Swapping side chains on an antibody against an Ignavibacteriota nucleotidyltransferase

The target is a nucleotidyltransferase family protein from Ignavibacteriota, possibly just one domain of it: MNVPELQSALTPYSAELRERFDVRELLLFRSVARNKQTISSDVDLIVKFNGRASFDRYMDLKFFLEKLLGRDVDLVTEKGIKEAIRSQILEDAIRVT

The starting design is an antibody Fv: VH: EVQLVESGGGLVQPGGSLRLSCVASGFTSSYYSDNWVRQAPGKGLEWLSYIIDGMNEKYYADSVKGRFTISRDNAKNSMYLQMNSLRAEDTAVYYCVRRAYPRDDDTYYDNKDSWGQGTLVTVSS VL: DIVMTQSPLSLPVTPGEPASISCRSSQSLLVFRDGYVDWYLQKPGQSPQLLIYLLNERESGVPDRFSGSGSGTDFTLKISRVEAEDVGVYYCMQVLDGYTFGQGTRLEIK

Predicted complex (target, then binder):
Amino acid sequence: MNVPELQSALTPYSAELRERFDVRELLLFRSVARNKQTISSDVDLIVKFNGRASFDRYMDLKFFLEKLLGRDVDLVTEKGIKEAIRSQILEDAIRVT
Amino acid sequence: EVQLVESGGGLVQPGGSLRLSCVASGFTSSYYSDNWVRQAPGKGLEWLSYIIDGMNEKYYADSVKGRFTISRDNAKNSMYLQMNSLRAEDTAVYYCVRRAYPRDDDTYYDNKDSWGQGTLVTVSS
Amino acid sequence: DIVMTQSPLSLPVTPGEPASISCRSSQSLLVFRDGYVDWYLQKPGQSPQLLIYLLNERESGVPDRFSGSGSGTDFTLKISRVEAEDVGVYYCMQVLDGYTFGQGTRLEIK
């Protein structure tokens, strides 16, 4: 899925993402920084919340996105990225909301 | 059968350190979080720290931030709580908790929430 | 942080009678159709056990005499008919922004 397709799918839900799921922004990234990981997902997203995540709310968002996009979603926070590569990944990430 | 087994509690002097371990077995849920909760003698419950599988971000209660560190070893299905700069008010029973996602379609997972038996940490001079 | 305030803190009940425990949050826990509040029971000498999650969903093995309800900032755990095995301390917990327990309600048979 390319960036324009992802933005087009997400834009109609911007208010719901903010109000229901506390999302401040979503960024698309390539998971080159996952070190020697062979795990692939169809869509890799970085989420920033306004508050703290809870497990239930994070998982609700993940499944909402997977249903919306029809694809598996790897959803991580900025601090969930290894520190050594965080700046590189964030520099290359593309806002999709 | 699901099981969480804590270890590493004991007596320690103020300013000391202790590492708690928790080994999980028998879990079939695809999605979960790993957590530490404590209960001081005769007191209520305090959720101390958690890590959400997939997010890799770690969260801490203000009472322990900067002193405690949660970590995981997925290969060993284990979680840990490194406790530094211990104080008398850290005296408590410490529970490890694994929470499954409550809307998971995995029908073979009987409990959304599983607790260990607890391990006592006593901080006393 | 979201503060959870329980009442009553002590609840003596007669076996066979209903019981009700209230919990108030410092901000709304109802978001869309979801209530981000859980209820726990800690029986004497045991680890806490989850009773109700996401406002009104019973954990596996929890009898249907336990129910959760509420809206906004006001939440209630009801026991339709108290049994001797229900003795213990009940906690509400918000799960919206981190996790915060209420102070607990000690249920006793009088």
């Amino acid at each position: 899925m390319n960036v324009p397709e992802l933005q087009s799918a997400l834009t109609p839900y911007s208010a719901e993402l903010r109000e229901r799921f506390d999302v401040r922004e979503l960024l698309l990234f390539r998971s080159v920084a996952r070190n020697k990981q062979t795990i692939s997902s169809d869509v890799d997203l970085i989420v920033k919340f306004n508050g703290r995540a809870s497990f239930d709310r994070y998982m609700d968002l993940k499944f909402f996105l997977e249903k919306l996009l029809g694809r598996d979603v790897d959803l991580v926070t900025e601090k969930g990225i290894k520190e050594a590569i965080r700046s590189q990944i964030l520099e290359d990430a593309i806002r999709v909301t | 059968e699901v099981q969480l087994v804590e270890s590493g509690g004991g007596l320690v002097q103020p300013g000391g350190s202790l590492r708690l371990s928790c080994v999980a077995s028998g879990f079939t849920s695809s999605y979960y979080s790993d957590n530490w909760v404590r209960q001081a003698p005769g007191k209520g419950l305090e959720w101390l720290s958690y890590i959400i599988d997939g997010m890799n971000e770690k969260y801490y209660a203000d009472s322990v931030k900067g002193r405690f560190t949660i970590s995981r070893d997925n290969a060993k299905n284990s979680m840990y709580l490194q406790m530094n700069s211990l104080r008398a008010e850290d005296t408590a029973v410490y529970y490890c908790v694994r929470r499954a996602y409550p809307r998971d379609d995995d029908t073979y997972y009987d409990n959304k929430d599983s607790w260990g038996q607890g391990t006592l940490v006593t901080v006393s001079s | 942080d979201i503060v959870m305030t329980q009442s009553p803190l002590s609840l003596p009940v007669t076996p066979g009678e209903p019981a009700s425990i209230s919990c108030r949050s410092s901000q709304s826990l109802l978001v869309f159709r979801d209530g981000y509040v859980d209820w726990y029971l800690q029986k004497p000498g045991q680890s806490p056990q989850l009773l109700i999650y996401l406002l009104n969903e019973r954990e596996s093995g929890v009898p249907d005499r336990f129910s959760g309800s509420g809206s906004g900032t006001d939440f209630t755990l009801k026991i339709s008919r108290v049994e001797a095995e229900d003795v213990g301390v009940y906690y509400c917990m918000q799960v919206l922004d981190g996790y915060t327990f209420g102070q607990g309600t000690r249920l006793e048979i009088k």

All structures and binding effects here are computed and would need confirming by experiment. Binder residues are marked HC (heavy chain) or LC (light chain) and numbered sequentially along each chain; unmarked residues are the target's.

The starting design sits on the helix running from Phe55 to Phe63. HC Tyr31, Ser33 and Tyr101 cover its hydrophobic residues, while HC Arg99 and Arg103 pair with Asp56 and Asp60. CDR-H2 reaches toward Tyr58, Thr77 and Gly80, and the light chain meets Arg20, Arg52 and Arg57. Each round modifies the current lead, initially this design.

Round 1. Given HC Y59S and LC L54E, predicted binding stays about level. The serine gives up most of the tyrosine's contact with Arg52, and the glutamate sits near the like-charged Asp60. HC Arg103 loses its salt bridge to Asp60, but LC Asp34 gains one to Arg20, which may compensate. The lead is unchanged.

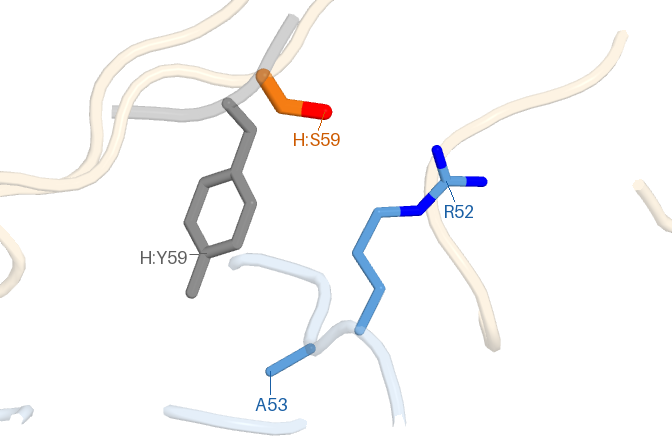
HC Y59S beside Arg52 and Ala53, with the old side chain gray, the new one orange and target residues blue. Dashes in these pictures mark polar contacts in a single prediction; the description keeps to bonds found in a majority of the models.

Round 2. For the HC M55G and E57F variant, predicted affinity falls. In CDR-H2, glycine removes the methionine's packing against Phe49, Ala53, Tyr58 and Thr77. The phenylalanine covers much of that patch but cannot keep the glutamate's hydrogen bond to Thr77, so it may be an incomplete substitute. Neither swap is kept.

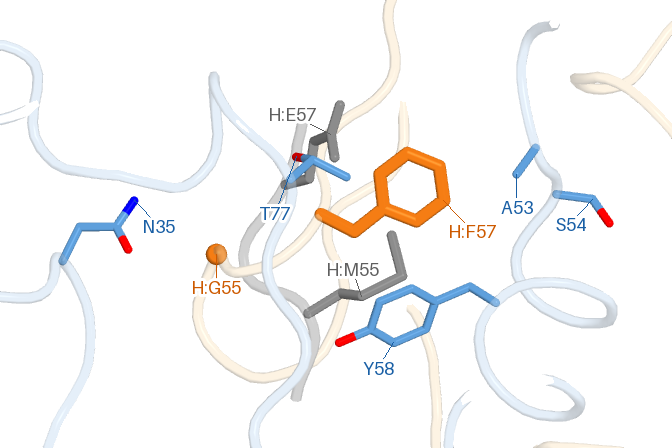
HC M55G and E57F near Ala53, Tyr58 and Thr77, with the old binder laid onto the new pose.

Round 3. The HC D53G and LC L96I variant is expected to bind about as tightly as the current lead. HC position 53 has no stable target contact either way, and isoleucine lies against Arg57 as leucine does. With so little altered, the lead stands.

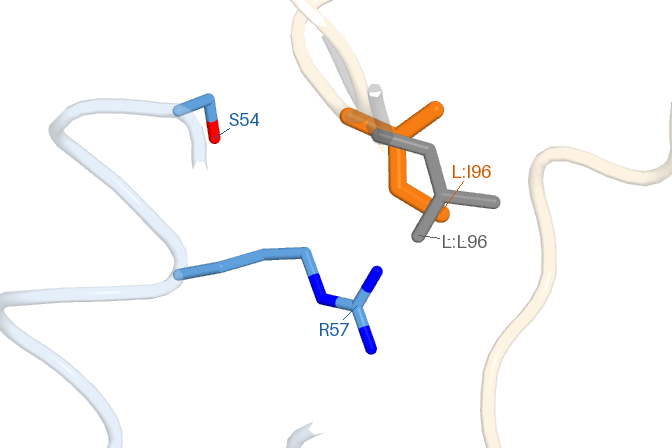
LC L96I beside Ser54 and Arg57.

Round 4. With HC Y31W and I52V, computed binding drops. The tryptophan adds Lys62 to the tyrosine's contacts with Met59 and Phe63. The shorter valine keeps Phe55 but loses Ser54 and Tyr58, and HC Met55 slips off Ala53 and Thr77. Looser CDR-H2 packing may outweigh the larger ring, and both swaps are discarded.

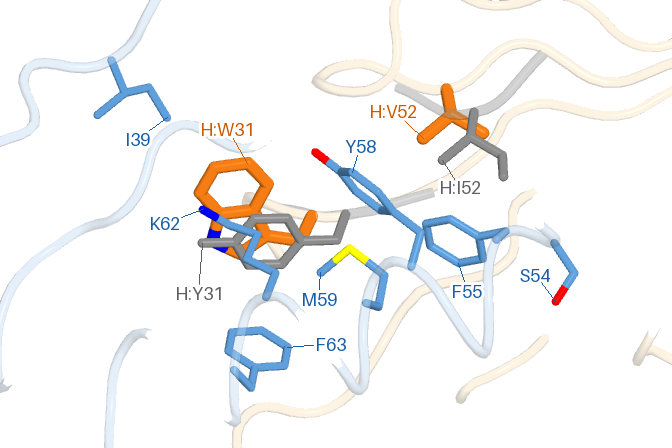
HC Y31W and I52V among Phe55, Tyr58, Met59, Lys62 and Phe63.

Round 5. For HC S33F with N56R, predicted affinity rises. Phenylalanine offers Phe55 an aromatic partner in place of a small hydroxyl. Arginine keeps the asparagine's contact with Gly80, adds Val76 and forms a salt bridge with Asp74. Either could explain the gain, which survives lost hydrogen bonds to Ala53 and Ser54. This becomes the current lead.

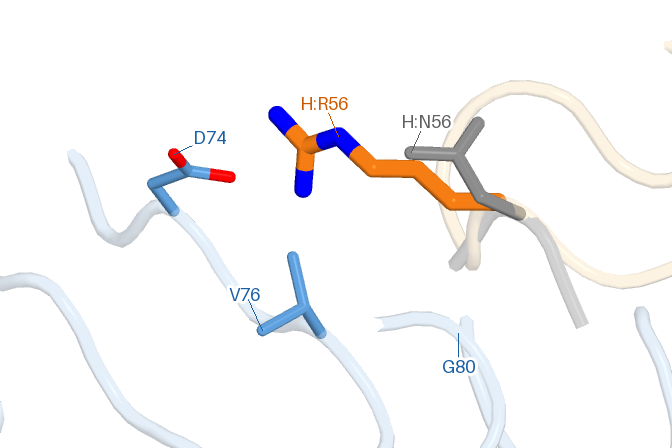
HC N56R with Asp74, Val76 and Gly80.

Round 6. The HC M55I and Y101P variant is predicted to bind far less tightly than the current lead. It cannot be placed reliably, so its new contacts are unknown. Proline removes a CDR-H3 ring that spans Phe55 to Phe63 and hydrogen-bonds to Asp60, a plausible cause, though the methionine on Ala53, Tyr58 and Thr77 is replaced too. The lead stays.

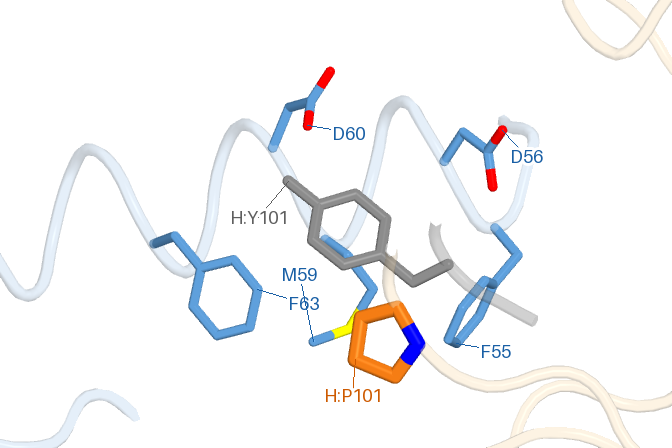
HC Y101P with Phe55, Asp56, Met59, Asp60 and Phe63.

Round 7. Given HC F33D and M55I, predicted binding drops steeply, again without a trustworthy binding position. Aspartate would put a charge against the hydrophobic Phe55, which is probably costly. However, this round and the previous one share M55I, so neither separates its effect from its partner's. The variant is dropped.

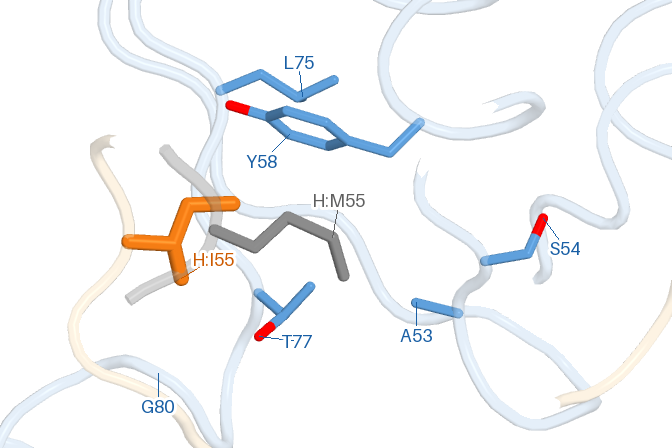
HC M55I near Ala53, Tyr58 and Thr77, with the variant laid onto the earlier design's pose.

Round 8. For HC F33S with LC Y99F, modelled affinity falls. The restored serine still touches Phe55 but offers less surface. LC position 99 loses its hydroxyl and its faint contact with Ser54 and Phe55. New polar bonds to Asp56 and Asp60 appear, while the Asp74 salt bridge goes. The result fits a preference for the ring at HC position 33 without proving it, and the lead holds.

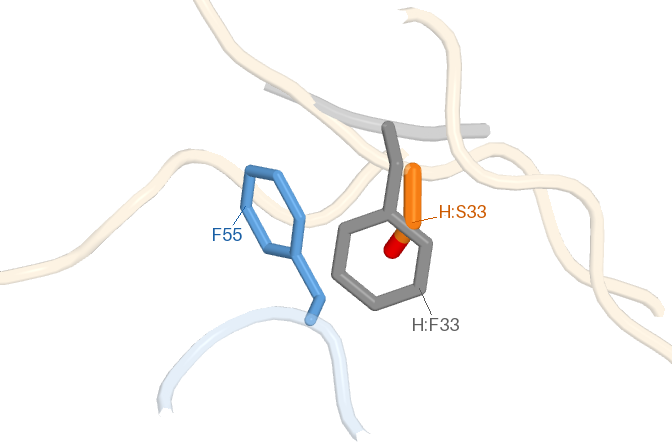
HC F33S beside Phe55.

Round 9. The HC Y50K and LC Y99E variant is expected to bind less tightly than the current lead. Both tyrosines only brush the target between Arg52 and Phe55; the lysine does little more, and the glutamate makes no stable contact. These contacts do not explain the loss, though the rings may support the binder's own loops. Both tyrosines stay.

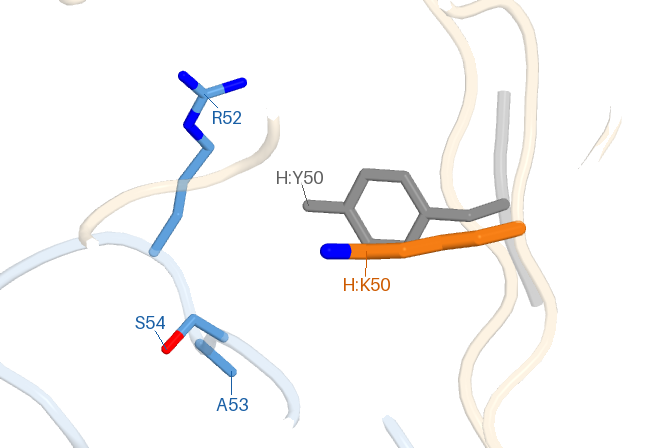
HC Y50K near Arg52, Ala53 and Ser54.

Round 10. With HC M55I and LC F32W, predicted binding rises. Isoleucine gives up Ala53, keeps Tyr58 and Thr77, and hydrogen-bonds to Thr77 through its backbone. In CDR-L1, tryptophan extends the phenylalanine's contact with Arg20 to Glu16 and Glu19, its broad ring suiting these long side chains. The Asp74 salt bridge is lost, yet this becomes the current lead. Isoleucine is evidently tolerated, which points to its partners in rounds 6 and 7 as the likelier problems.

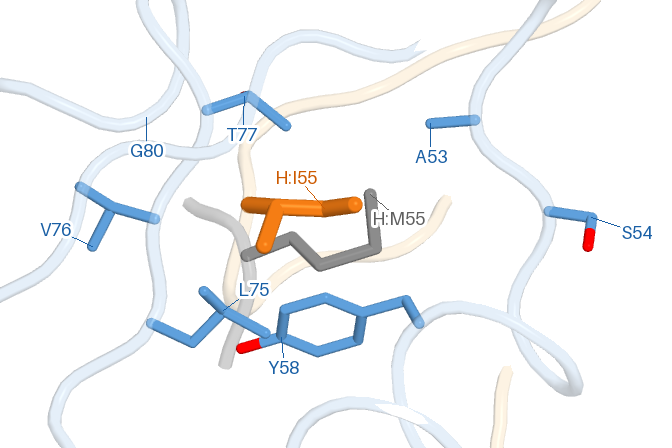
HC M55I near Tyr58, Thr77 and Gly80.

Round 11. For HC Y101E with LC G98S, predicted affinity falls sharply. The glutamate keeps only Phe63 from the tyrosine's broad footprint and brings negative charge close to Asp56 and Asp60. The HC Arg103 salt bridge to Asp60 also breaks. The serine, like glycine, merely grazes Arg52, so lost packing and repulsion in CDR-H3 are the likelier causes. Neither swap is kept.

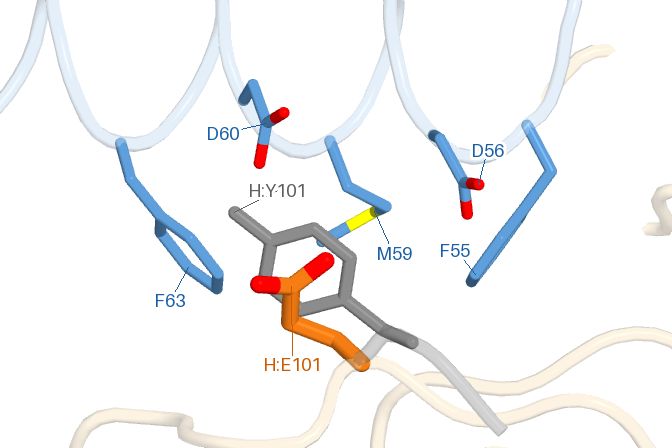
HC Y101E with Phe55, Asp56, Met59, Asp60 and Phe63.

Round 12. The HC Y50M and LC L96V variant is computed to bind much more weakly than the current lead, and its placement is uncertain. The original residues only skim Arg52, Ala53, Ser54 and Arg57, too little to explain the loss. As in round 9, replacing HC Tyr50 may disturb the binding surface itself. The lead stands.

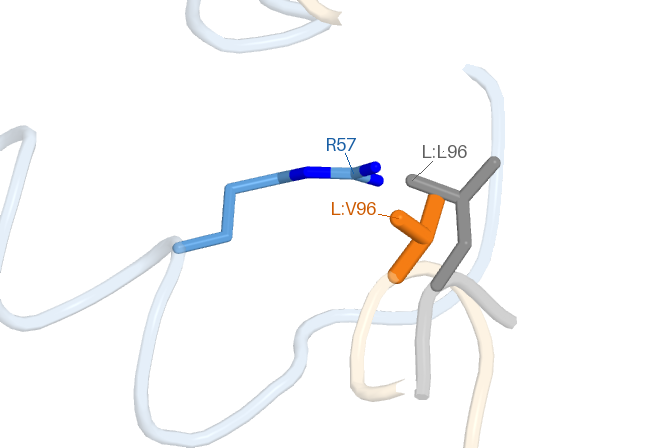
LC L96V beside Arg57.

Round 13. Given HC R99K and R103N, predicted binding drops. Lysine, like arginine, hardly meets Phe55. The short, neutral asparagine loses the salt bridge to Asp60, and neighbouring HC Pro102 leaves Asp56. Losing a positive charge at this acidic patch probably contributes, and both arginines are retained.

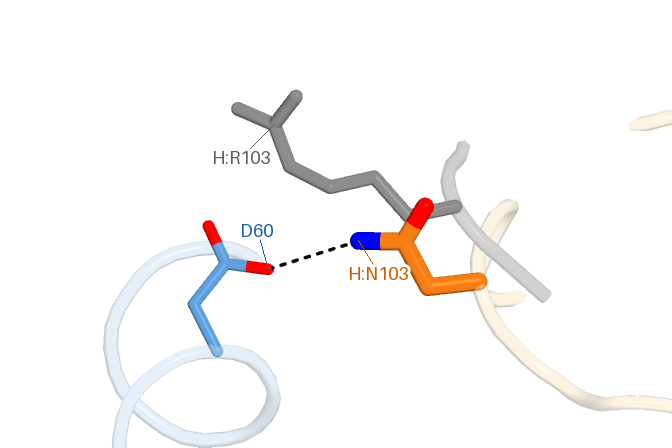
HC R103N and Asp60.

Round 14. For HC Y32I with LC G98K, modelled affinity falls a long way, and no dependable pose emerges. The tyrosine and glycine have only glancing contact with Phe55 and Arg52, respectively. Lysine could repel Arg52, or isoleucine could reshape CDR-H1, but both ideas are conjecture. The lead is unchanged.

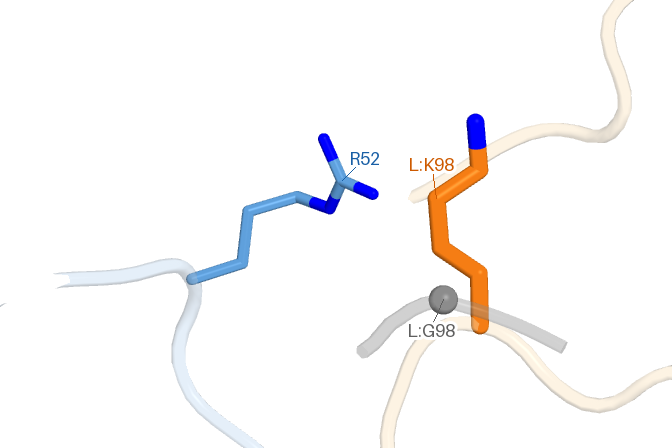
LC G98K near Arg52.

Round 15. The HC A100L and LC G98L variant is predicted to bind more tightly than the current lead. HC position 100 still only brushes Phe55, but LC Leu98 now rests against Arg52, offering nonpolar surface without added charge. HC Tyr50 and Tyr59 also gain hydrogen bonds to the Ala53 backbone. A snugger fit on this loop may explain the gain, though neither swap is tested alone. Both are carried forward.

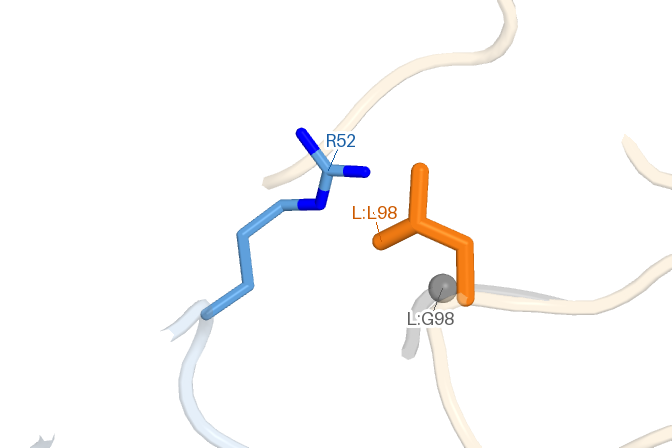
LC G98L near Arg52.

Round 16. With HC R56P and Y59F, predicted binding drops. Proline keeps Lys79 and Gly80 but loses the arginine's contact with Lys82 and hydrogen bond to the Ile81 backbone. Phenylalanine preserves packing on Arg52 and Ala53 but lacks the hydroxyl that bonds to Ala53. HC Glu57 also loses its salt bridge to Lys79. These polar losses seem to outweigh removing a positive charge near Arg86, and the lead stays.

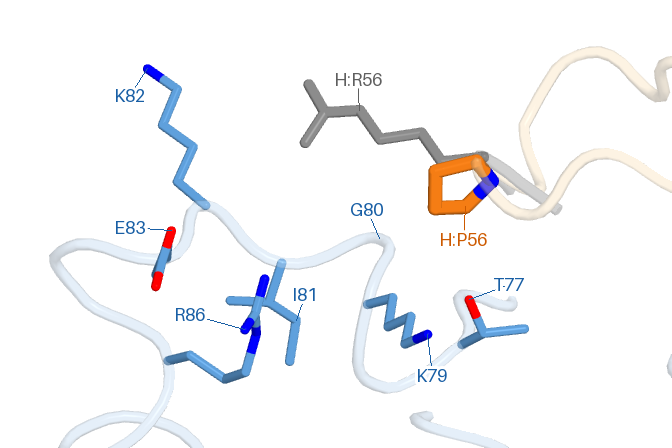
HC R56P near Lys79, Gly80, Ile81, Lys82 and Arg86.

The best design is the lead from round 15, carrying HC S33F, M55I, N56R and A100L with LC F32W and G98L. Its interface is modelled with confidence, and it is predicted to bind far better than the start.

Its sequence is: VH: EVQLVESGGGLVQPGGSLRLSCVASGFTSSYYFDNWVRQAPGKGLEWLSYIIDGIREKYYADSVKGRFTISRDNAKNSMYLQMNSLRAEDTAVYYCVRRLYPRDDDTYYDNKDSWGQGTLVTVSS VL: DIVMTQSPLSLPVTPGEPASISCRSSQSLLVWRDGYVDWYLQKPGQSPQLLIYLLNERESGVPDRFSGSGSGTDFTLKISRVEAEDVGVYYCMQVLDLYTFGQGTRLEIK

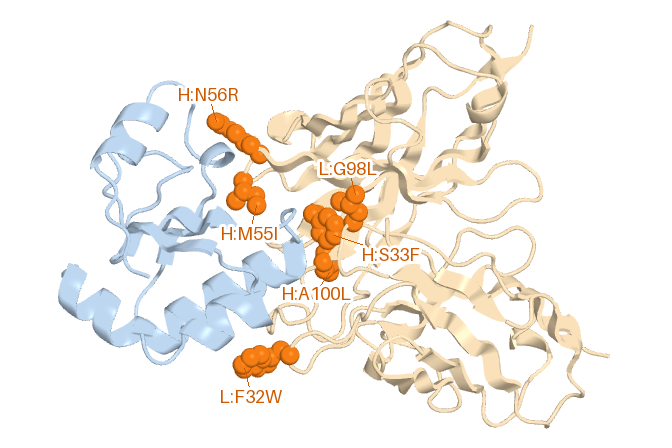
The final complex, with the target pale blue, the binder pale orange and side chains that differ from the start as orange spheres.

Because the swaps come in pairs, preferences at single positions remain inferences. The predictions favor aromatic cover for Phe55, Met59 and Phe63 from HC Tyr31, Phe33 and Tyr101, with the HC Tyr101 hydroxyl and HC Arg103 addressing Asp60. Along CDR-H2, they favor hydrophobic bulk at positions 52 and 55, arginine at 56 reaching the Gly80 to Lys82 stretch, glutamate at 57 facing Lys79, and tyrosines at 50 and 59 bonding to the Ala53 backbone. On the light chain, they favor tryptophan at 32 against Glu16, Glu19 and Arg20, with aspartate at 97 and leucine at 98 meeting Arg52.

The changes to avoid, on these predictions, are acidic residues at HC positions 33 and 101, proline at HC positions 56 and 101, and possibly a positive charge at LC position 98. Even tyrosines with little direct contact, such as HC Tyr32, are best replaced with caution.